A phenylalanine on a target loop sits at the heart of this site, touched by both CDR1 and CDR2 of the starting nanobody. The target is holo-[acyl-carrier-protein] synthase from an unclassified Mycolicibacterium. Every structure and outcome here reflects a computed view of the interface, not a laboratory measurement.

Target: MTELVPPPGYRIRTGCDIVAVAEVEQSIARFGDRYLRRVFTPGELSYSDGPDRAARLAARFAAKEAVIKAFAEPSAAFGFFDVEVETVGSVPRLVFRGTAARLAAEQGWVSSSVSLTHAPCHAAAMVAASCVESPRSTNG

Starting nanobody: EVQLVESGGGLVQTGDSLRLSCAASGSVSDVDSAAWFRQAPGKQRELVARVLFSGMKRYADFAKVRFTISRDTAKQTVYLQMSSLRPEDTAVYYCAVLKENELYWGQGTQVTVSS

Computed backbone of the complex, before any changes:
């Protein structure tokens, strides 16, 4: 019988978020393409096209928010494209840029997972990341 | 260049309400989001609330019930309505604006909630 013991210095970071689909619908109604192209990447827009577009976009927005919560760095500024939900073969995954890429490196993120779901009125995302603690945690 | 000026802070009692204002000036025609942060003595600065250019609002968990962020785009002003204030809400409150992946800060306004 073998016991599984996690490696020293290993931790899990999590974040989740829920988004009202109506907020995305109202933003699209008010701003149209200006909202869509400022908040979502071309890949996120392309994948979300079709039925339930607002709910699928709300799920991608929730994923961006869930990642921010998982970083737990309240003074950091994130651009809309710092976190992208990229879909490969129907499997969502996270791509980090800018501040998100920097924080992921600083916090020792070695893997991450995202799960998306939606219902008629709300969409949600959950993020989990496996992190190895960095020996350097300060910037001066 | 964006300049932000906060106002509306002060000394209040537990249970009181306050409305903070943040006036933007300079060459700001369209920003991605505006936010309020706070920093209590001895603590890190933390997000309170933000509002996206689209009007979507996001709140820290401690703020969801008691605080409301809003924006008047005609006046280039962002507000934070705070209600049911508690001593733990005592902090310097900062306005911030995100434009083109740059974050611009105001000087802060002190809020002090006495028991």
């Amino acid at each position: 019988m073998t016991e599984l013991v996690p490696p020293p210095g290993y931790r899990i970071r999590t974040g989740c978020d829920i988004v009202a689909v109506a907020e995305v619908e109202q933003s699209i109604a008010r701003f149209g393409d200006r909202y869509l192209r400022r908040v979502f990447t071309p890949g996120e827009l392309s994948y979300s096209d079709g039925p339930d577009r607002a709910a699928r976009l709300a799920a991608r927005f929730a994923a961006k928010e869930a990642v921010i919560k998982a970083f737990a760095e309240p003074s950091a500024a994130f651009g809309f494209f710092d976190v992208e939900v990229e879909t490969v073969g129907s499997v969502p995954r996270l791509v980090f840029r800018g501040t998100a890429a920097r924080l992921a490196a600083e916090q020792g993120w070695v893997s991450s997972s995202v799960s998306l779901t939606h219902a008629p009125c709300h969409a949600a995302a959950m993020v989990a990341a496996s992190c190895v603690e960095s020996p350097r945690s300060t910037n001066g | 260049e964006v300049q932000l000026v906060e106002s509306g802070g002060g000394l209040v009692q537990t249970g009181d309400s306050l409305r903070l204002s943040c006036a933007a000036s300079g060459s700001v025609s369209d920003v991605d989001s505006a936010a309020w942060f706070r920093q209590a003595p001895g603590k890190q600065r933390e997000l309170v609330a933000r509002v996206l250019f689209s009007g979507m609002k996001r709140y820290a968990d401690f703020a969801k019930v008691r605080f409301t962020i809003s924006r008047d785009t005609a006046k280039q002003t962002v507000y934070l309505q705070m209600s049911s204030l508690r001593p733990e809400d005592t902090a310097v409150y900062y306005c911030a604006v995100l434009k083109e992946n740059e974050l611009y800060w105001g000087q802060g306004t002190q809020v002090t909630v006495s028991s």

Numbering is sequential along each chain, with no antibody scheme applied. The phenylalanine is target Phe80, part of an aromatic patch with Phe31, Tyr35 and Phe61 that meets the binder's CDR2. Target Arg38, Asp17 and Glu65 offer salt bridges, and the target loop around Ala77 meets CDR3. Each mutant is built on the incumbent, the best design so far.

## Mutant 1: S54Y

From what the model says, S54Y likely diminishes binding. Binder Ser54, in CDR2, hydrogen-bonds to target Ser27 and rests against Phe31 and Tyr35. Tyrosine keeps both aromatic neighbours but gives up the hydrogen bond without finding a new partner, which may explain the loss. The starting design remains the incumbent.

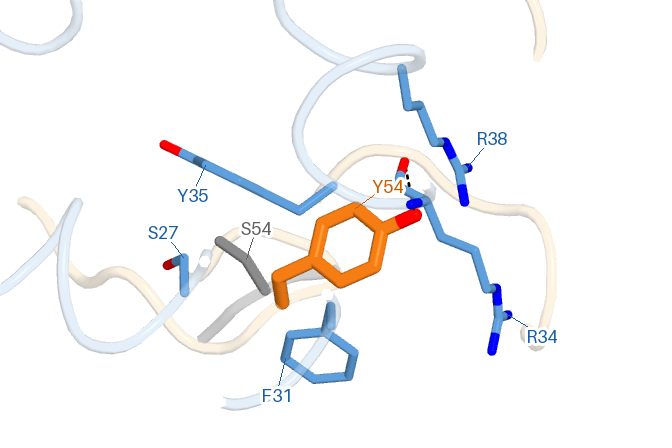
S54Y near target Ser27, Phe31 and Tyr35, with the old side chain gray, the new one orange and target residues blue. Throughout, dashed lines are the polar contacts of just the one model drawn; some don't hold up in repeat predictions, and the text doesn't count them.

## Mutant 2: F53P

Compared with the incumbent, the binder carrying F53P shows a predicted loss of affinity. Binder Phe53, in CDR2, lies against target Tyr35, Arg38, Val39 and Phe80, whereas proline reaches only Arg38 and Phe81. The pose shifts, adding contacts with target Phe78 but breaking binder Asp32's salt bridge and Ser54's hydrogen bond. Both the missing aromatic ring and proline's constrained backbone could contribute.

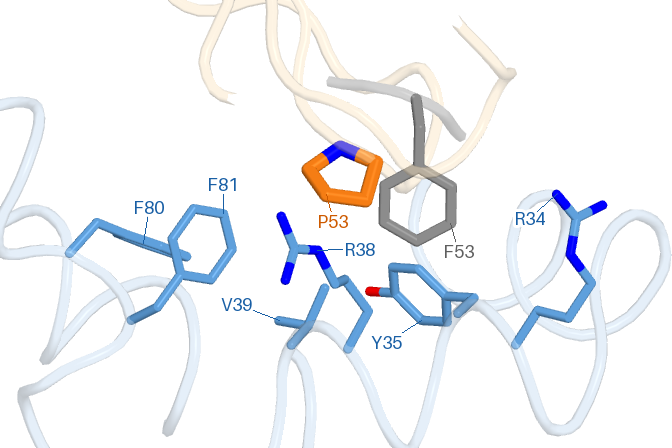
F53P near target Tyr35, Arg38, Val39, Phe80 and Phe81.

## Mutant 3: L52G

Relative to the incumbent, L52G is expected to make a poorer binder. Binder Leu52, in CDR2, spans target Phe61 and Phe80, while glycine holds no lasting contact. Neighbouring binder Phe53 trades target Val39 for Phe31 and Arg34. Leucine's nonpolar bulk seems to fill a useful space between the two rings.

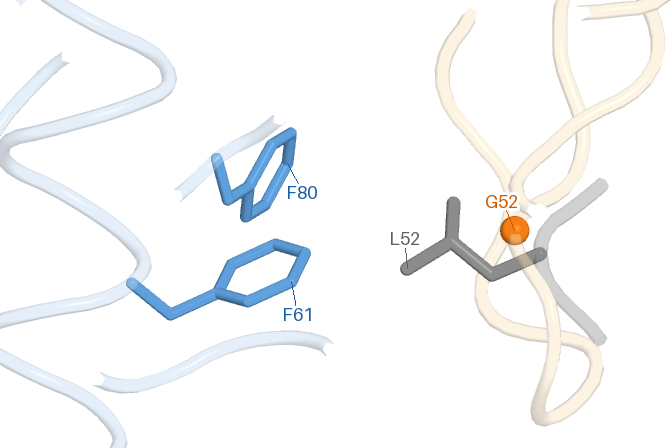
L52G beside target Phe61 and Phe80.

## Mutant 4: M56F and L103Q

If M56F and L103Q were made, the model suggests binding would be compromised. In CDR2, Phe56 keeps methionine's contacts with target Glu23 and Phe61, and in CDR3, Gln103 keeps leucine's with target Ala77. Binder Ser54 loses its hydrogen bond to target Ser27. That is a possible cost, but neither mutation can be singled out.

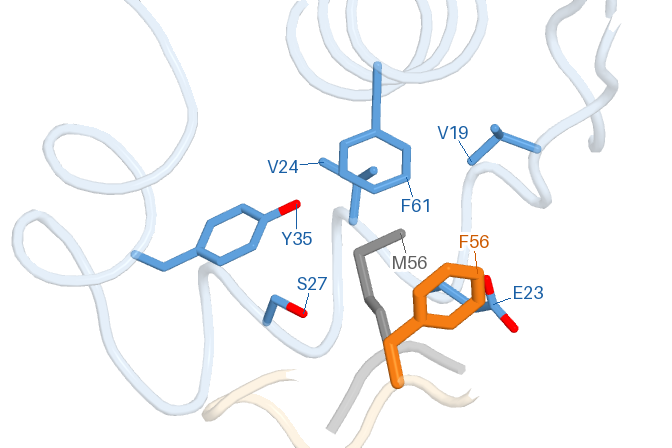
M56F near target Glu23, Ser27 and Phe61.

## Mutant 5: L52E and L98M

The pair L52E and L98M appears detrimental to predicted binding. Binder Glu52 still touches target Phe80, but leaves Phe61 and brings a negative charge close to Glu65. In CDR3, Met98 settles against target Ala77 and Phe78, which leucine only grazes, and the framework gains hydrogen bonds to target Glu73 and Pro74. Charge repulsion plausibly outweighs these additions, though the pairing leaves that uncertain.

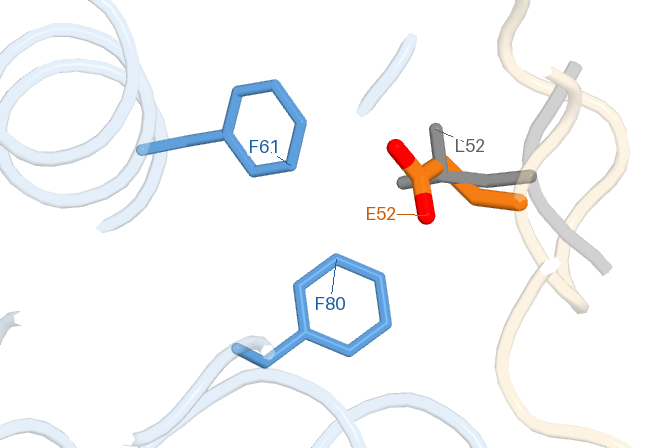
L52E beside target Phe61 and Phe80.

## Mutant 6: S54F

If the binder takes on S54F, its engagement with the target is predicted to be enhanced. Serine's hydrogen bond goes, as does binder Leu52's contact with target Phe80. In return, the new ring touches target Ser27, Phe31 and Tyr35 and extends to Val39, Phe61 and Phe80. Tyrosine does not reach these last three, perhaps because its hydroxyl is costly to bury among nonpolar side chains. This mutant becomes the incumbent.

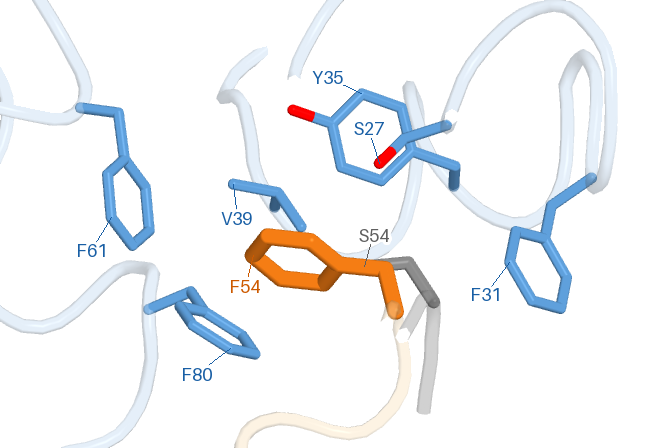
S54F among target Ser27, Phe31, Tyr35, Val39, Phe61 and Phe80.

## Mutant 7: F53L and F54G

By the model's account, F53L with F54G likely weakens binding. Binder Leu53 keeps target Tyr35 and Arg38 and adds Arg34, but lets go of Val39 and Phe80. Binder Gly54 only skims the patch that phenylalanine fills. New salt bridges from binder Asp30 to target Arg34 and Arg38 apparently cannot make up for removing both rings.

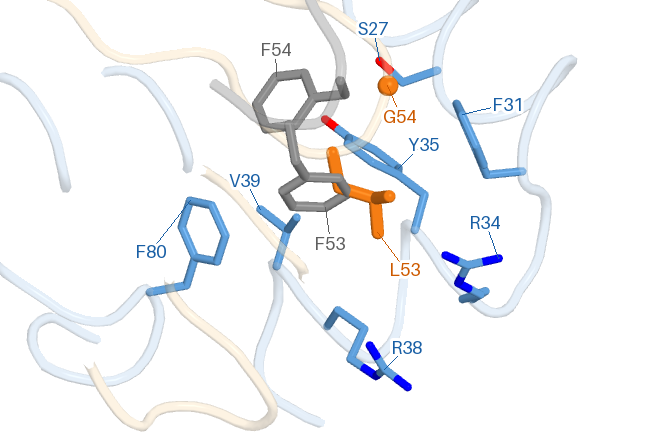
F53L and F54G near target Phe31, Tyr35, Arg38, Val39 and Phe80.

## Mutant 8: F53W and L98F

Against the incumbent, the binder carrying F53W and L98F shows a computed gain in affinity. Binder Trp53 retains target Tyr35, Arg38 and Phe80 and exchanges Val39 for Phe31 and Arg34. Its broad indole could suit this mix of rings and arginines. Binder Phe98 extends leucine's contact with target Ala77 to Phe78 and Gly79. Either mutation may be responsible, and both are carried forward.

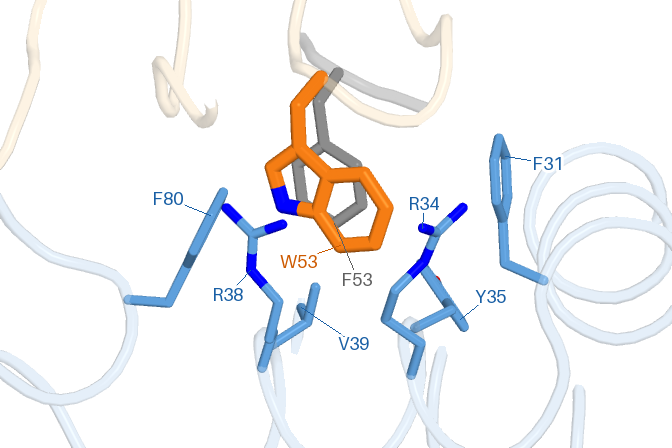
F53W near target Phe31, Arg34, Tyr35, Arg38 and Phe80.

## Mutant 9: D32E and F54M

Relative to the incumbent, D32E and F54M make a poorer binder in the model. In CDR1, Glu32 preserves aspartate's salt bridge to target Arg38. Binder Met54 touches target Ser27, Phe31, Tyr35 and Phe80 but misses Val39 and Phe61. The contacts suggest that a flexible chain fills this pocket less well than a ring, although a cost from D32E is not excluded.

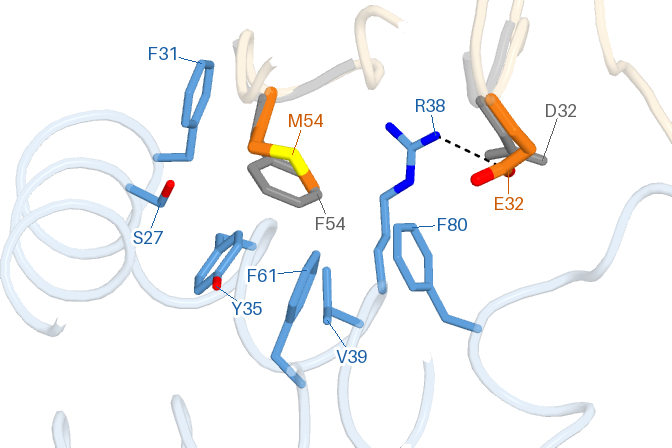
F54M and D32E near target Phe31, Tyr35, Arg38, Val39, Phe61 and Phe80.

## Mutant 10: F54N and F98W

Were F54N and F98W made, predicted binding would be severely compromised. Binder Asn54 hydrogen-bonds to target Ser27, as serine does, but abandons Val39, Phe61 and Phe80. Binder Trp98 keeps target Ala77 and Phe78 while losing Gly79, and framework contacts along that loop rearrange. The hydrogen bond looks a poor trade for nonpolar burial, though tryptophan may share the blame.

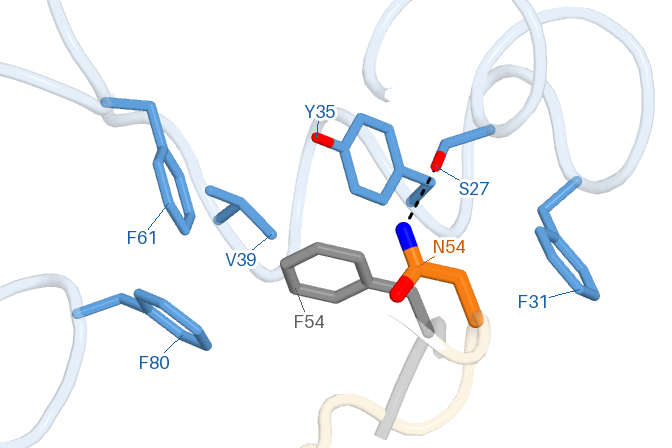
F54N near target Ser27, Phe31, Tyr35, Val39, Phe61 and Phe80.

## Mutant 11: D30N and F54L

Together, D30N and F54L appear highly detrimental to modelled binding. In the incumbent, CDR1 Asp30 only brushes target Arg38, while binder Phe54 occupies the aromatic pocket. The model cannot place this mutant on the target reliably, so there are no new contacts to explain the result.

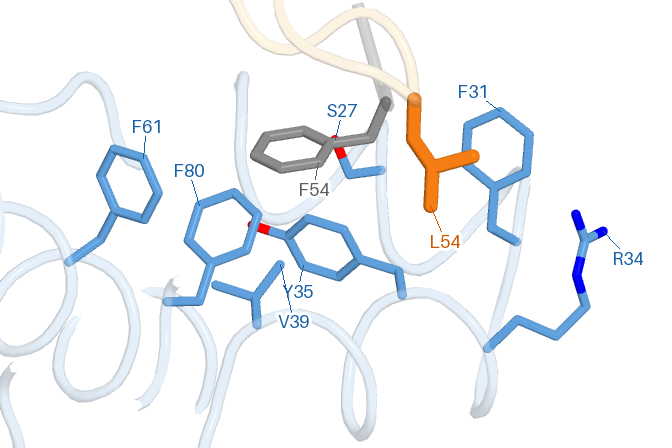
F54L with target Phe31, Tyr35, Val39, Phe61 and Phe80.

## Mutant 12: D30Y and W53D

If the binder takes on D30Y and W53D, its engagement is expected to be greatly impaired. Binder Tyr30 finds no stable partner. Binder Asp53 forms a salt bridge with target Arg38 and still touches Phe80, but sheds Phe31, Arg34 and Tyr35. Binder Phe54 also leaves target Val39, Phe61 and Phe80 for Arg34 and Arg38. One reading is that tryptophan both covers the target helix and helps seat its neighbour.

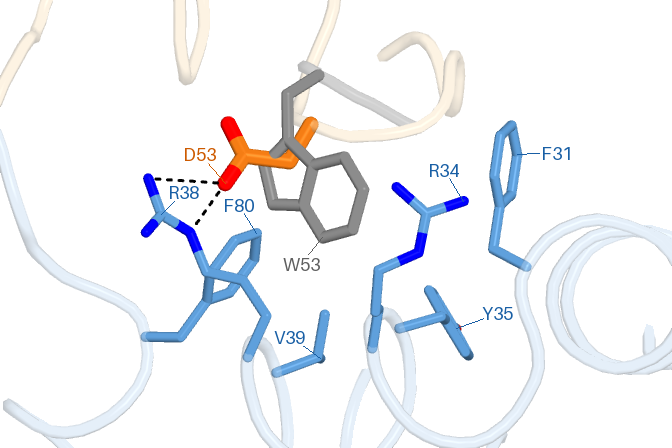
W53D near target Phe31, Arg34, Tyr35, Arg38 and Phe80.

## Mutant 13: F98N and N101S

The model indicates that F98N with N101S likely enhances binding. Where binder Phe98 lies along target Ala77, Phe78 and Gly79, asparagine keeps the Ala77 contact and hydrogen-bonds to the backbone of Phe78. Also in CDR3, Ser101 replaces an unengaged asparagine and hydrogen-bonds to the backbone of target Gly79. Small polar side chains seem to suit this loop's available peptide groups. The credit cannot be divided, and both mutations join the incumbent.

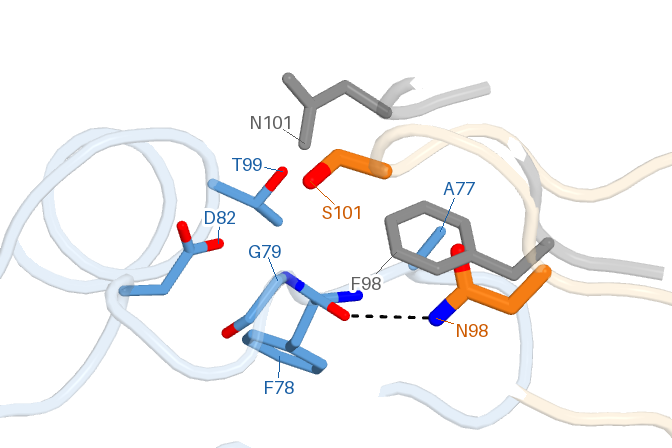
F98N and N101S beside target Ala77, Phe78 and Gly79.

## Mutant 14: R58K

Compared with the incumbent, the R58K binder shows essentially no change in predicted affinity. Binder Arg58, in CDR2, forms salt bridges with target Asp17 and Glu65. Lysine keeps the first and stays in contact with Glu65, so either positive side chain may serve. The incumbent retains arginine.

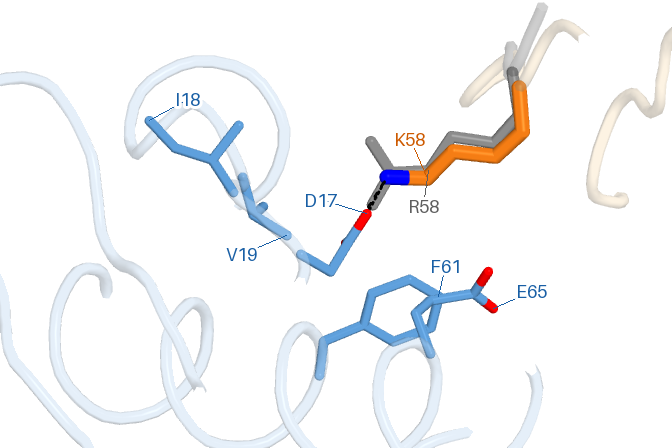
R58K near target Asp17, Phe61 and Glu65.

## Mutant 15: R58I and L103I

Relative to the incumbent, R58I and L103I are predicted to make a far poorer binder. Binder Ile58 loses the salt bridges to target Asp17 and Glu65. Binder Arg50 also loses its bridge to Glu65, and binder Leu52 parts from target Phe80. In CDR3, Ile103 keeps target Ala77 but not Ser75. The dismantled charge network is the likelier cause, although the mutations are not tested separately.

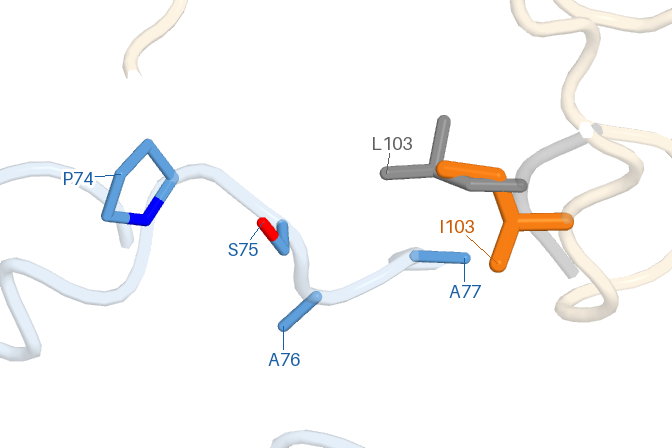
L103I beside target Pro74, Ser75, Ala76 and Ala77.

## Mutant 16: D30G

If D30G were made, computed binding would be about the same. Aspartate and glycine at this CDR1 position both make only glancing contact with target Arg38, so the charge seems to contribute little. The incumbent is unchanged.

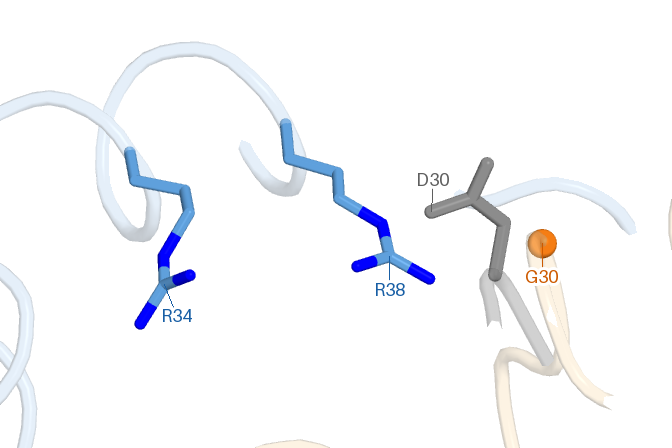
D30G near target Arg34 and Arg38.

## Mutant 17: S29T

S29T appears inconsequential for predicted binding. Neither serine nor threonine at this CDR1 position holds a contact with the target, which presumably leaves the extra methyl group nothing to act on. The mutation is not kept.

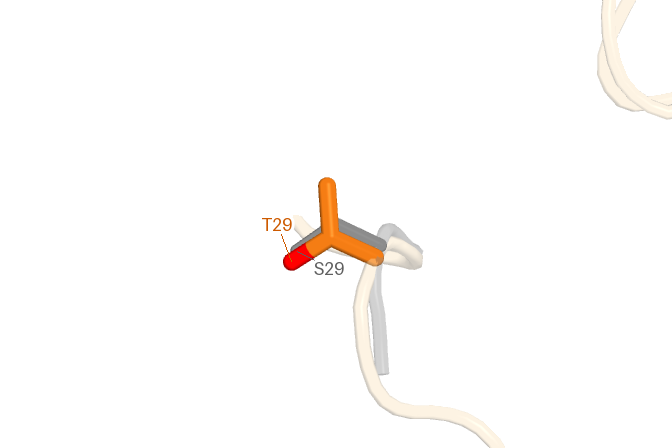
S29T, with no target residue close enough to be drawn.

## What the target favors

The best design overall is mutant 13, which differs from the start by F53W, S54F, L98N and N101S. It is predicted to bind far better than the starting nanobody, and its interface is modelled with confidence.

Final nanobody: EVQLVESGGGLVQTGDSLRLSCAASGSVSDVDSAAWFRQAPGKQRELVARVLWFGMKRYADFAKVRFTISRDTAKQTVYLQMSSLRPEDTAVYYCAVNKESELYWGQGTQVTVSS

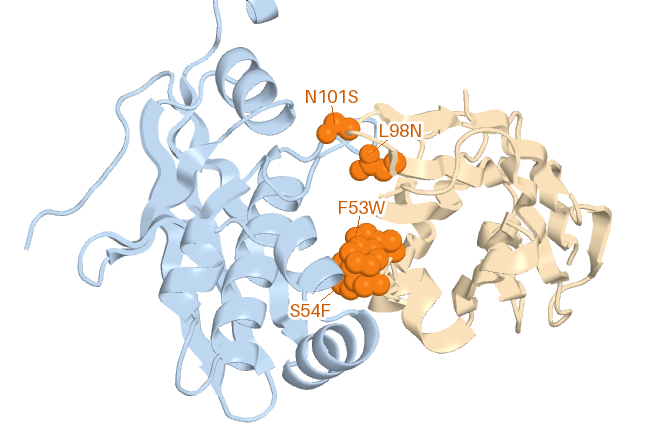
The whole final complex, with the target pale blue, the binder pale orange and the side chains that differ from the start as orange spheres.

The predictions favor a nonpolar core in CDR2. The clearest gain is binder Phe54, which reaches target Val39, Phe61 and Phe80. Beside it, binder Trp53 covers the target helix from Phe31 to Arg38, while binder Leu52 and Met56 lie against target Phe61.

Around that core, they favor complementary charge: an acid at binder position 32 for target Arg38, arginine at 50 for target Glu65, and arginine or lysine at 58 for target Asp17 and Glu65. In CDR3, the favored pair is Asn98 and Ser101, which hydrogen-bond to the target loop's backbone, with binder Leu103 resting on target Ser75 and Ala77. Binder positions 29 and 30 tolerate the single mutations tried.

The predictions argue against glycine at binder position 52, proline at 53 and tyrosine at 54. With less certainty, since the evidence comes from paired mutations, they also disfavor an acid at 52, giving up the ring at 53 or 54, and removing the positive charge at 58.